Biochemist: Which surface does this nanobody cover? Its target is cce_0894, a probable bacterial transcriptional regulatory protein.

Target: MAGHSKWANIKRQKERVDAKKGKTFAQLSRAIIVAAKHGIPDPAGNFQLRTAIEKAKAAGIPNDNIERAIAKGAGTYENDDTVYEEIRYEGYGVGGVAILIEAFTDNRNRTAADLRSAFNKNGGNLGETGCVSWMFEQKGVVRIEGNIDENALLEASMEGEADSYELYEEDDDQAAEVFTEMTNLDTLSQTLNDKNFNVTEVELRWIPNNLIYIENDEQAKSIIKLIEALESLDDVQNVTTNFEMADELMLLTVES

Starting nanobody: QVQLVESGGGLVQAGGSLRLSCAASGSYSGVLATGWYRQAPGKQRELVAAINTEDMTEYADSVKGRFTISRDNAKNTVYLQMNSLKPGDTAVYYCNLKLDDGVFVIHYWGQGTQVTVSS

Structural biologist: It covers a short helix and nearby strands and loops. Its CDR1 and CDR2 surround target W134 in the helix, while CDR3 reaches target strand residues R88, E137, Q138 and W206. Every structure and outcome here is computed, with no affinity measurements behind it.

Biochemist: Binder A50 and N52 both rest against target W134. Would A50G/N52T disrupt binding?

Structural biologist: Yes, predicted binding is severely disrupted, and no reliable pose emerges. The fit around the tryptophan may suffer from either change.

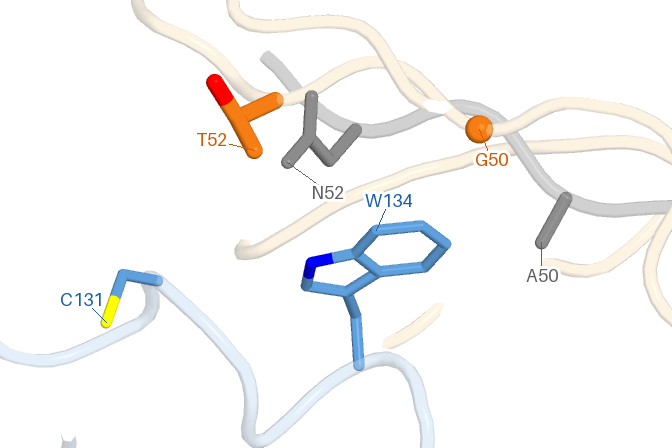
A50G/N52T near target C131 and W134, with old side chains gray, new ones orange and target residues blue. Throughout, dashed lines are the polar contacts of just the one model drawn; the text goes by what most predictions agree on, which may be fewer bonds.

Biochemist: Binder E58 in CDR2 touches target W134 and M135 and hydrogen-bonds to N210. Would you call E58L a stronger or weaker binder?

Structural biologist: Stronger in the prediction, so it becomes the running best. Leucine keeps those neighbours, although the hydrogen bond goes, as do others from binder Y59 and K98. A nonpolar side chain probably suits tryptophan and methionine better than a carboxylate.

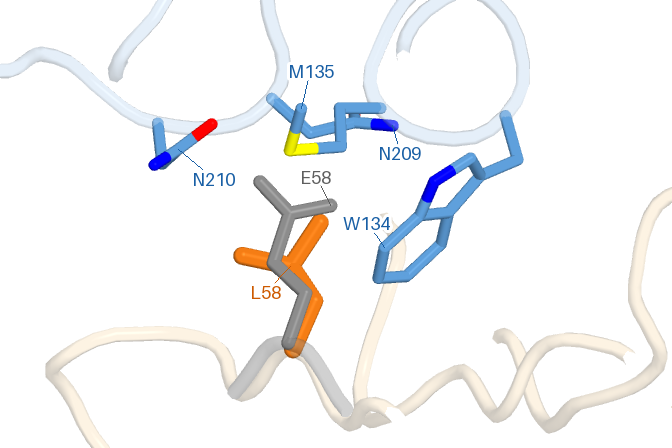
E58L beside target W134, M135 and N210.

Biochemist: Binder A50 meets target W134, while V105 in CDR3 lies against target W206 and bonds through its backbone to Q138. What's A50M/V105S likely to do to binding?

Structural biologist: Likely diminish it sharply. Those contacts persist, so they don't explain the prediction. Methionine may crowd the tryptophan, or serine may be too polar.

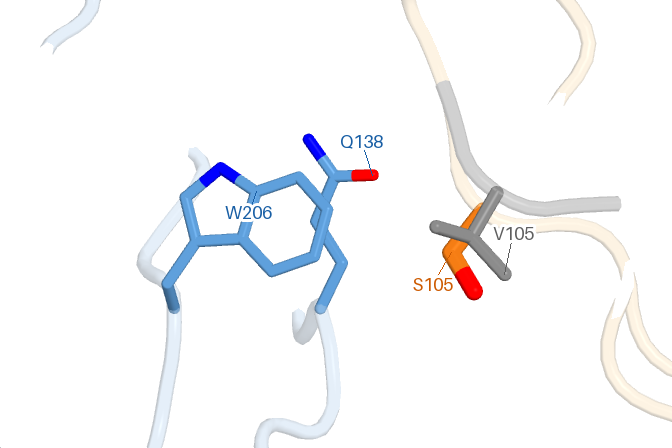
V105S beside target Q138 and W206.

Biochemist: In CDR3, F104 sits against target M182 and L204, and H107 grazes target E137. Would F104S/H107N disrupt binding?

Structural biologist: No, predicted binding looks undisturbed, and the running best stays. Serine only brushes target R88 and Q138, asparagine finds no lasting partner, and binder V105 loses its backbone bond. A restored salt bridge from binder K98 to target E137 and a backbone bond from binder Y59 to target N210 may compensate.

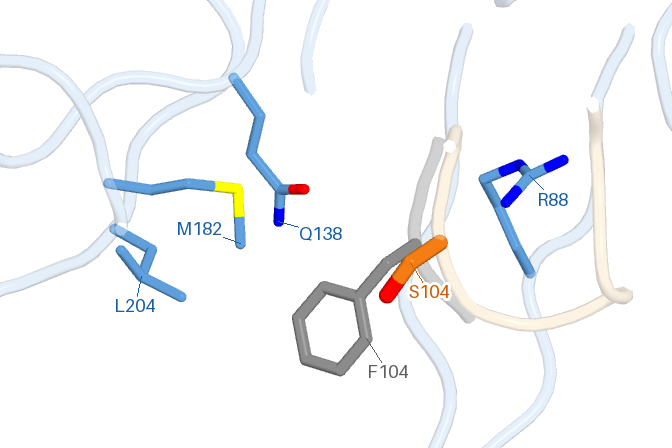
F104S among target R88, Q138, M182 and L204.

Biochemist: In the running best, CDR3's K98 only skims target W134 and E137. Would K98R bind more strongly or more weakly?

Structural biologist: Much more weakly, by prediction. Yet arginine hydrogen-bonds to target N209 and the backbone of W134 and F136, so the contacts don't account for it. Its bulkier end may be costly to accommodate.

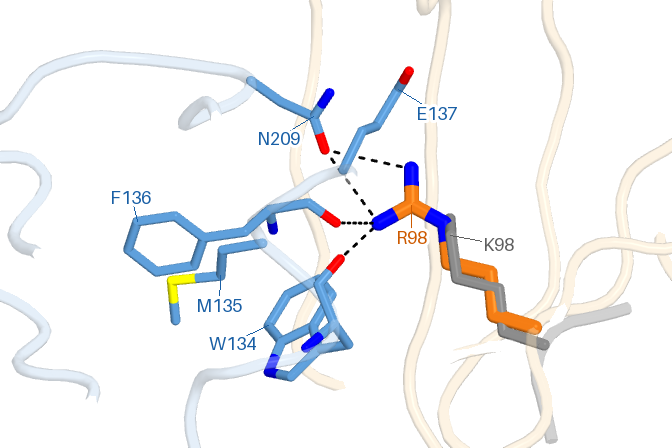
K98R near target W134, F136, E137 and N209.

Biochemist: Binder N52 touches target W134, and CDR3's D100 forms a salt bridge with target R88, close to the like-charged E90. What's N52I/D100Q likely to do?

Structural biologist: Greatly diminish predicted binding, leaving no dependable pose. Losing the charge pair could be responsible, as could branching beside the tryptophan.

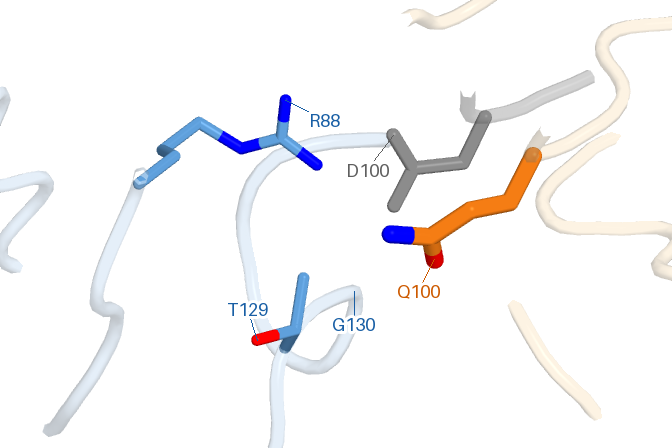
D100Q overlaid on the earlier design's pose, near target R88, T129 and G130.

Biochemist: L32 in CDR1 contacts target G130 and W134, and binder A50 also meets that tryptophan. Would L32R/A50G disrupt binding?

Structural biologist: Yes, modelled binding falls steeply. Arginine keeps only the G130 contact and glycine hardly reaches the tryptophan. Thinner packing there may outweigh new contacts from binder K98 and D100.

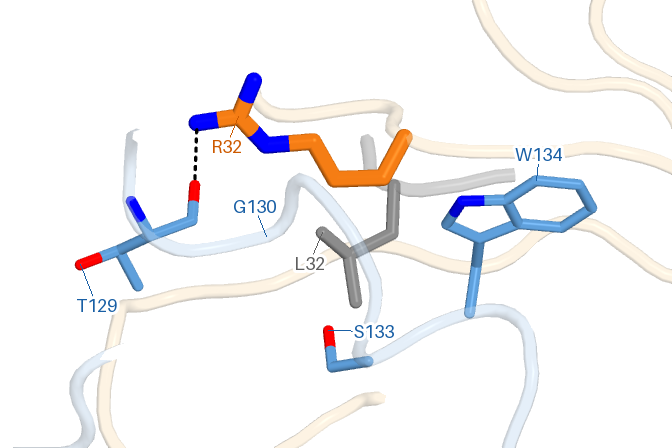
L32R beside target G130, S133 and W134.

Biochemist: Binder N52 lies against target W134, while CDR3's V103 brushes target E86, R88, Q138 and W206. Is N52V/V103R stronger or weaker?

Structural biologist: Far weaker, as computed, with no trustworthy placement. Valine may fit poorly by the tryptophan, or arginine may repel target R88.

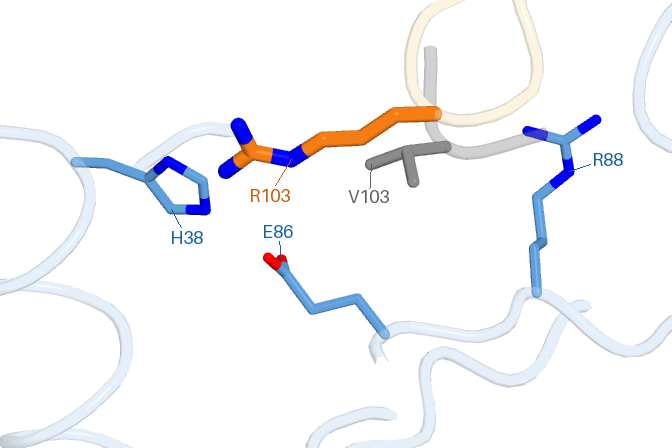
V103R near target H38, E86 and R88.

Biochemist: Binder K98 grazes target W134 and E137, and binder V105 meets target Q138 and W206. What should K98E/V105M do to binding?

Structural biologist: It is expected to diminish it greatly, and the pose is uncertain. Glutamate plausibly repels target E137, though methionine's length could also hurt.

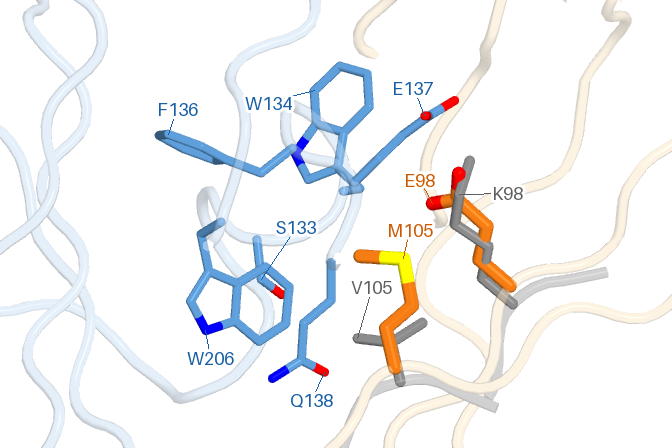
K98E/V105M near target W134, E137, Q138 and W206.

Biochemist: Binder V103 has only its glancing contacts, and binder F104 leans on target M182 and L204. Would V103P/F104H disrupt binding?

Structural biologist: No, it enhances predicted binding, and both changes join E58L in the running best. Proline settles against target E86. Histidine keeps target M182, hydrogen-bonds to Q138 and bonds through its backbone to R88. Binder K98 also engages target E137 and the backbone of W134 and F136. Proline may stiffen the loop while histidine suits a partly polar site, but their contributions aren't separable.

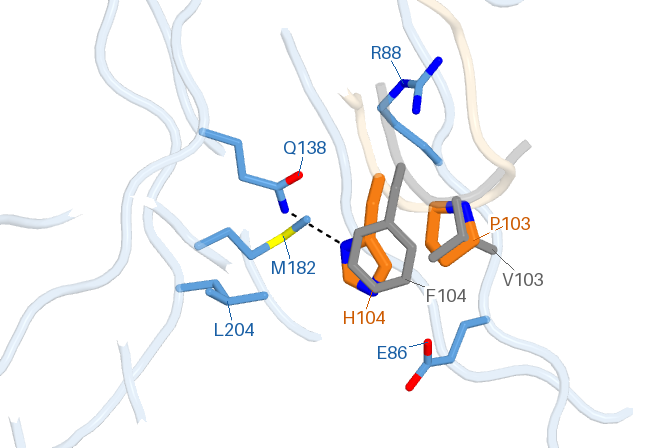
V103P/F104H among target E86, R88, Q138 and M182.

Biochemist: Binder L58 touches target W134, M135 and N210, and CDR3's G102 makes a backbone bond to target R88. Would you call L58Y/G102V stronger or weaker?

Structural biologist: Much weaker in the prediction. Tyrosine lies against target N209 and N210, losing the helix, and valine trades the backbone bond for contact with target I87. Either loss could matter.

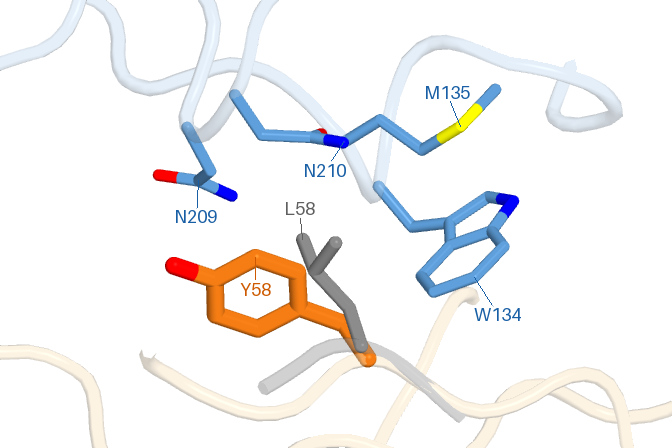
L58Y beside target W134, M135, N209 and N210.

Biochemist: V31 in CDR1 has no consistent target contact, and binder H107 just reaches target E137. What's V31F/H107N likely to do?

Structural biologist: Likely enhance binding, and on that prediction both enter the running best. The contacts offer no explanation: phenylalanine has no steady partner, asparagine only grazes target E137, and binder K98 loses its bonds to the target backbone.

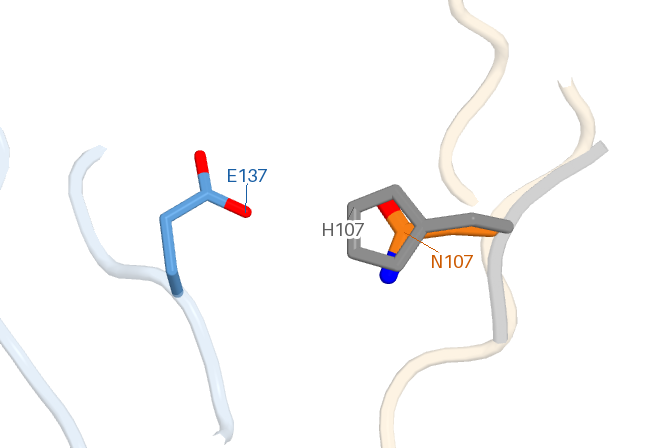
H107N beside target E137.

Biochemist: Binder L32 now lightly touches target R88, G130, S133 and W134, and binder N107 skims target E137. Would L32V/N107F disrupt binding?

Structural biologist: Yes, predicted binding is badly disrupted, without a convincing pose. Valine may be too short, or phenylalanine unwelcome beside a carboxylate.

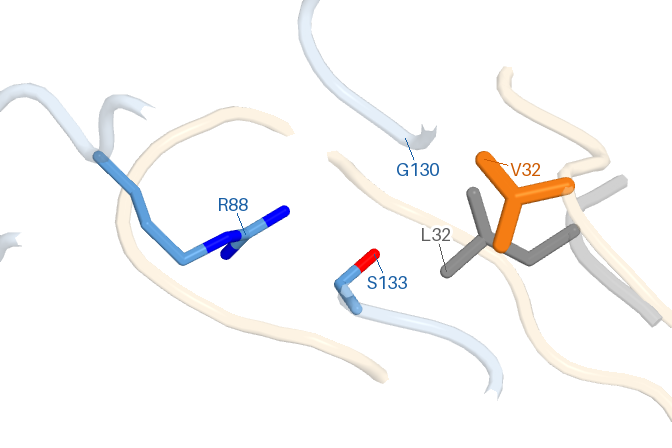
L32V near target R88, G130 and S133.

Biochemist: Binder N52 and L58 both contact target W134, the leucine also meeting M135 and N210. Is N52I/L58R stronger or weaker?

Structural biologist: Far weaker, as modelled, and the placement is unresolved. Charge may suit this greasy patch poorly, though every variant with a branched residue at binder position 52 also fares badly.

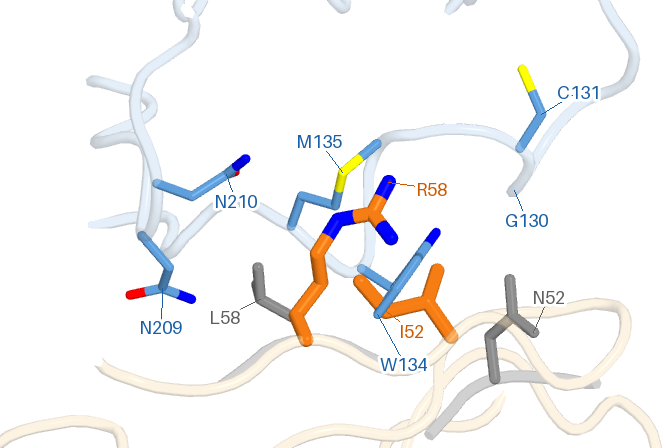
N52I/L58R overlaid on the earlier design's pose, near target W134, M135 and N210.

Biochemist: With binder L58 spanning target W134, M135 and N210, what's L58V alone likely to do?

Structural biologist: Sharply diminish predicted binding. Valine retains only the tryptophan contact, although binder Y59 regains its backbone bond to target N210. Leucine's reach apparently matters as well as its nonpolar character.

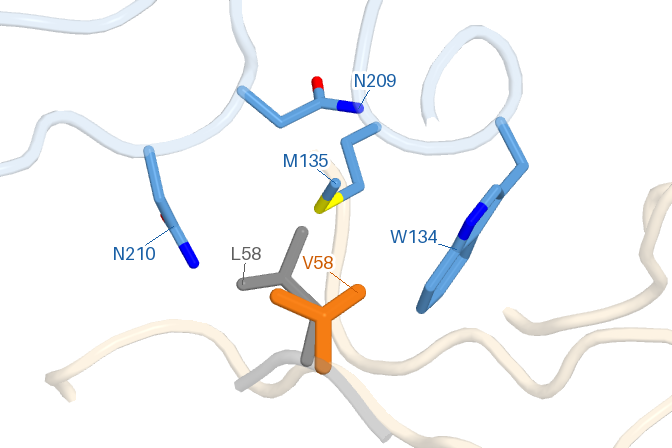
L58V beside target W134, M135 and N210.

Biochemist: Which design comes out best overall?

Structural biologist: The one carrying V31F/E58L/V103P/F104H/H107N, predicted to bind far better than the start, with a confidently modelled interface.

Final nanobody: QVQLVESGGGLVQAGGSLRLSCAASGSYSGFLATGWYRQAPGKQRELVAAINTEDMTLYADSVKGRFTISRDNAKNTVYLQMNSLKPGDTAVYYCNLKLDDGPHVINYWGQGTQVTVSS

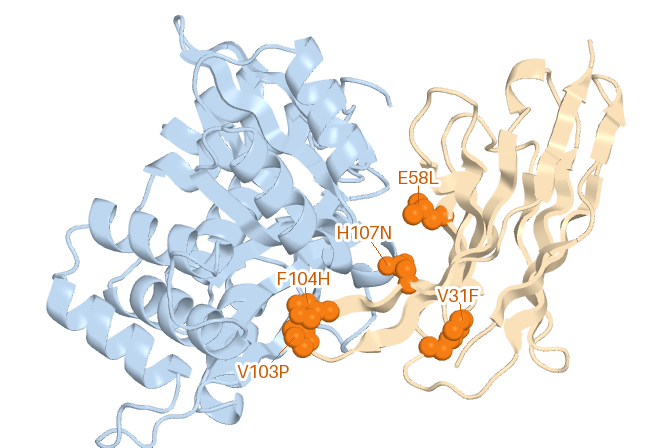
The final complex, target pale blue and binder pale orange, with changed side chains as orange spheres.

Biochemist: So what does this target want from a binder?

Structural biologist: The predictions favor surrounding target W134 with binder A33, A50, N52, M56 and L58. Single changes support leucine over glutamate or valine at binder position 58, and lysine over arginine at 98, facing target E137.

Along the strands, the favored CDR3 offers acidic D100 and the G102 backbone to target R88, proline at 103 to target E86, a polar ring at 104 to target Q138 and M182, and nonpolar V105 to target W206. Framework Y37, Q44, R45 and L47 meet target E137, S164, E181 and N209, respectively. Binder F31 and N107 are favored together, for unclear reasons.

The predictions discourage resizing binder position 50, branching at 52, replacing L32 or G102, and giving up the charges at 98 and 100, though that evidence all comes from paired changes. They also caution against chasing hydrogen bonds alone, since a variant can gain them and still fare much worse.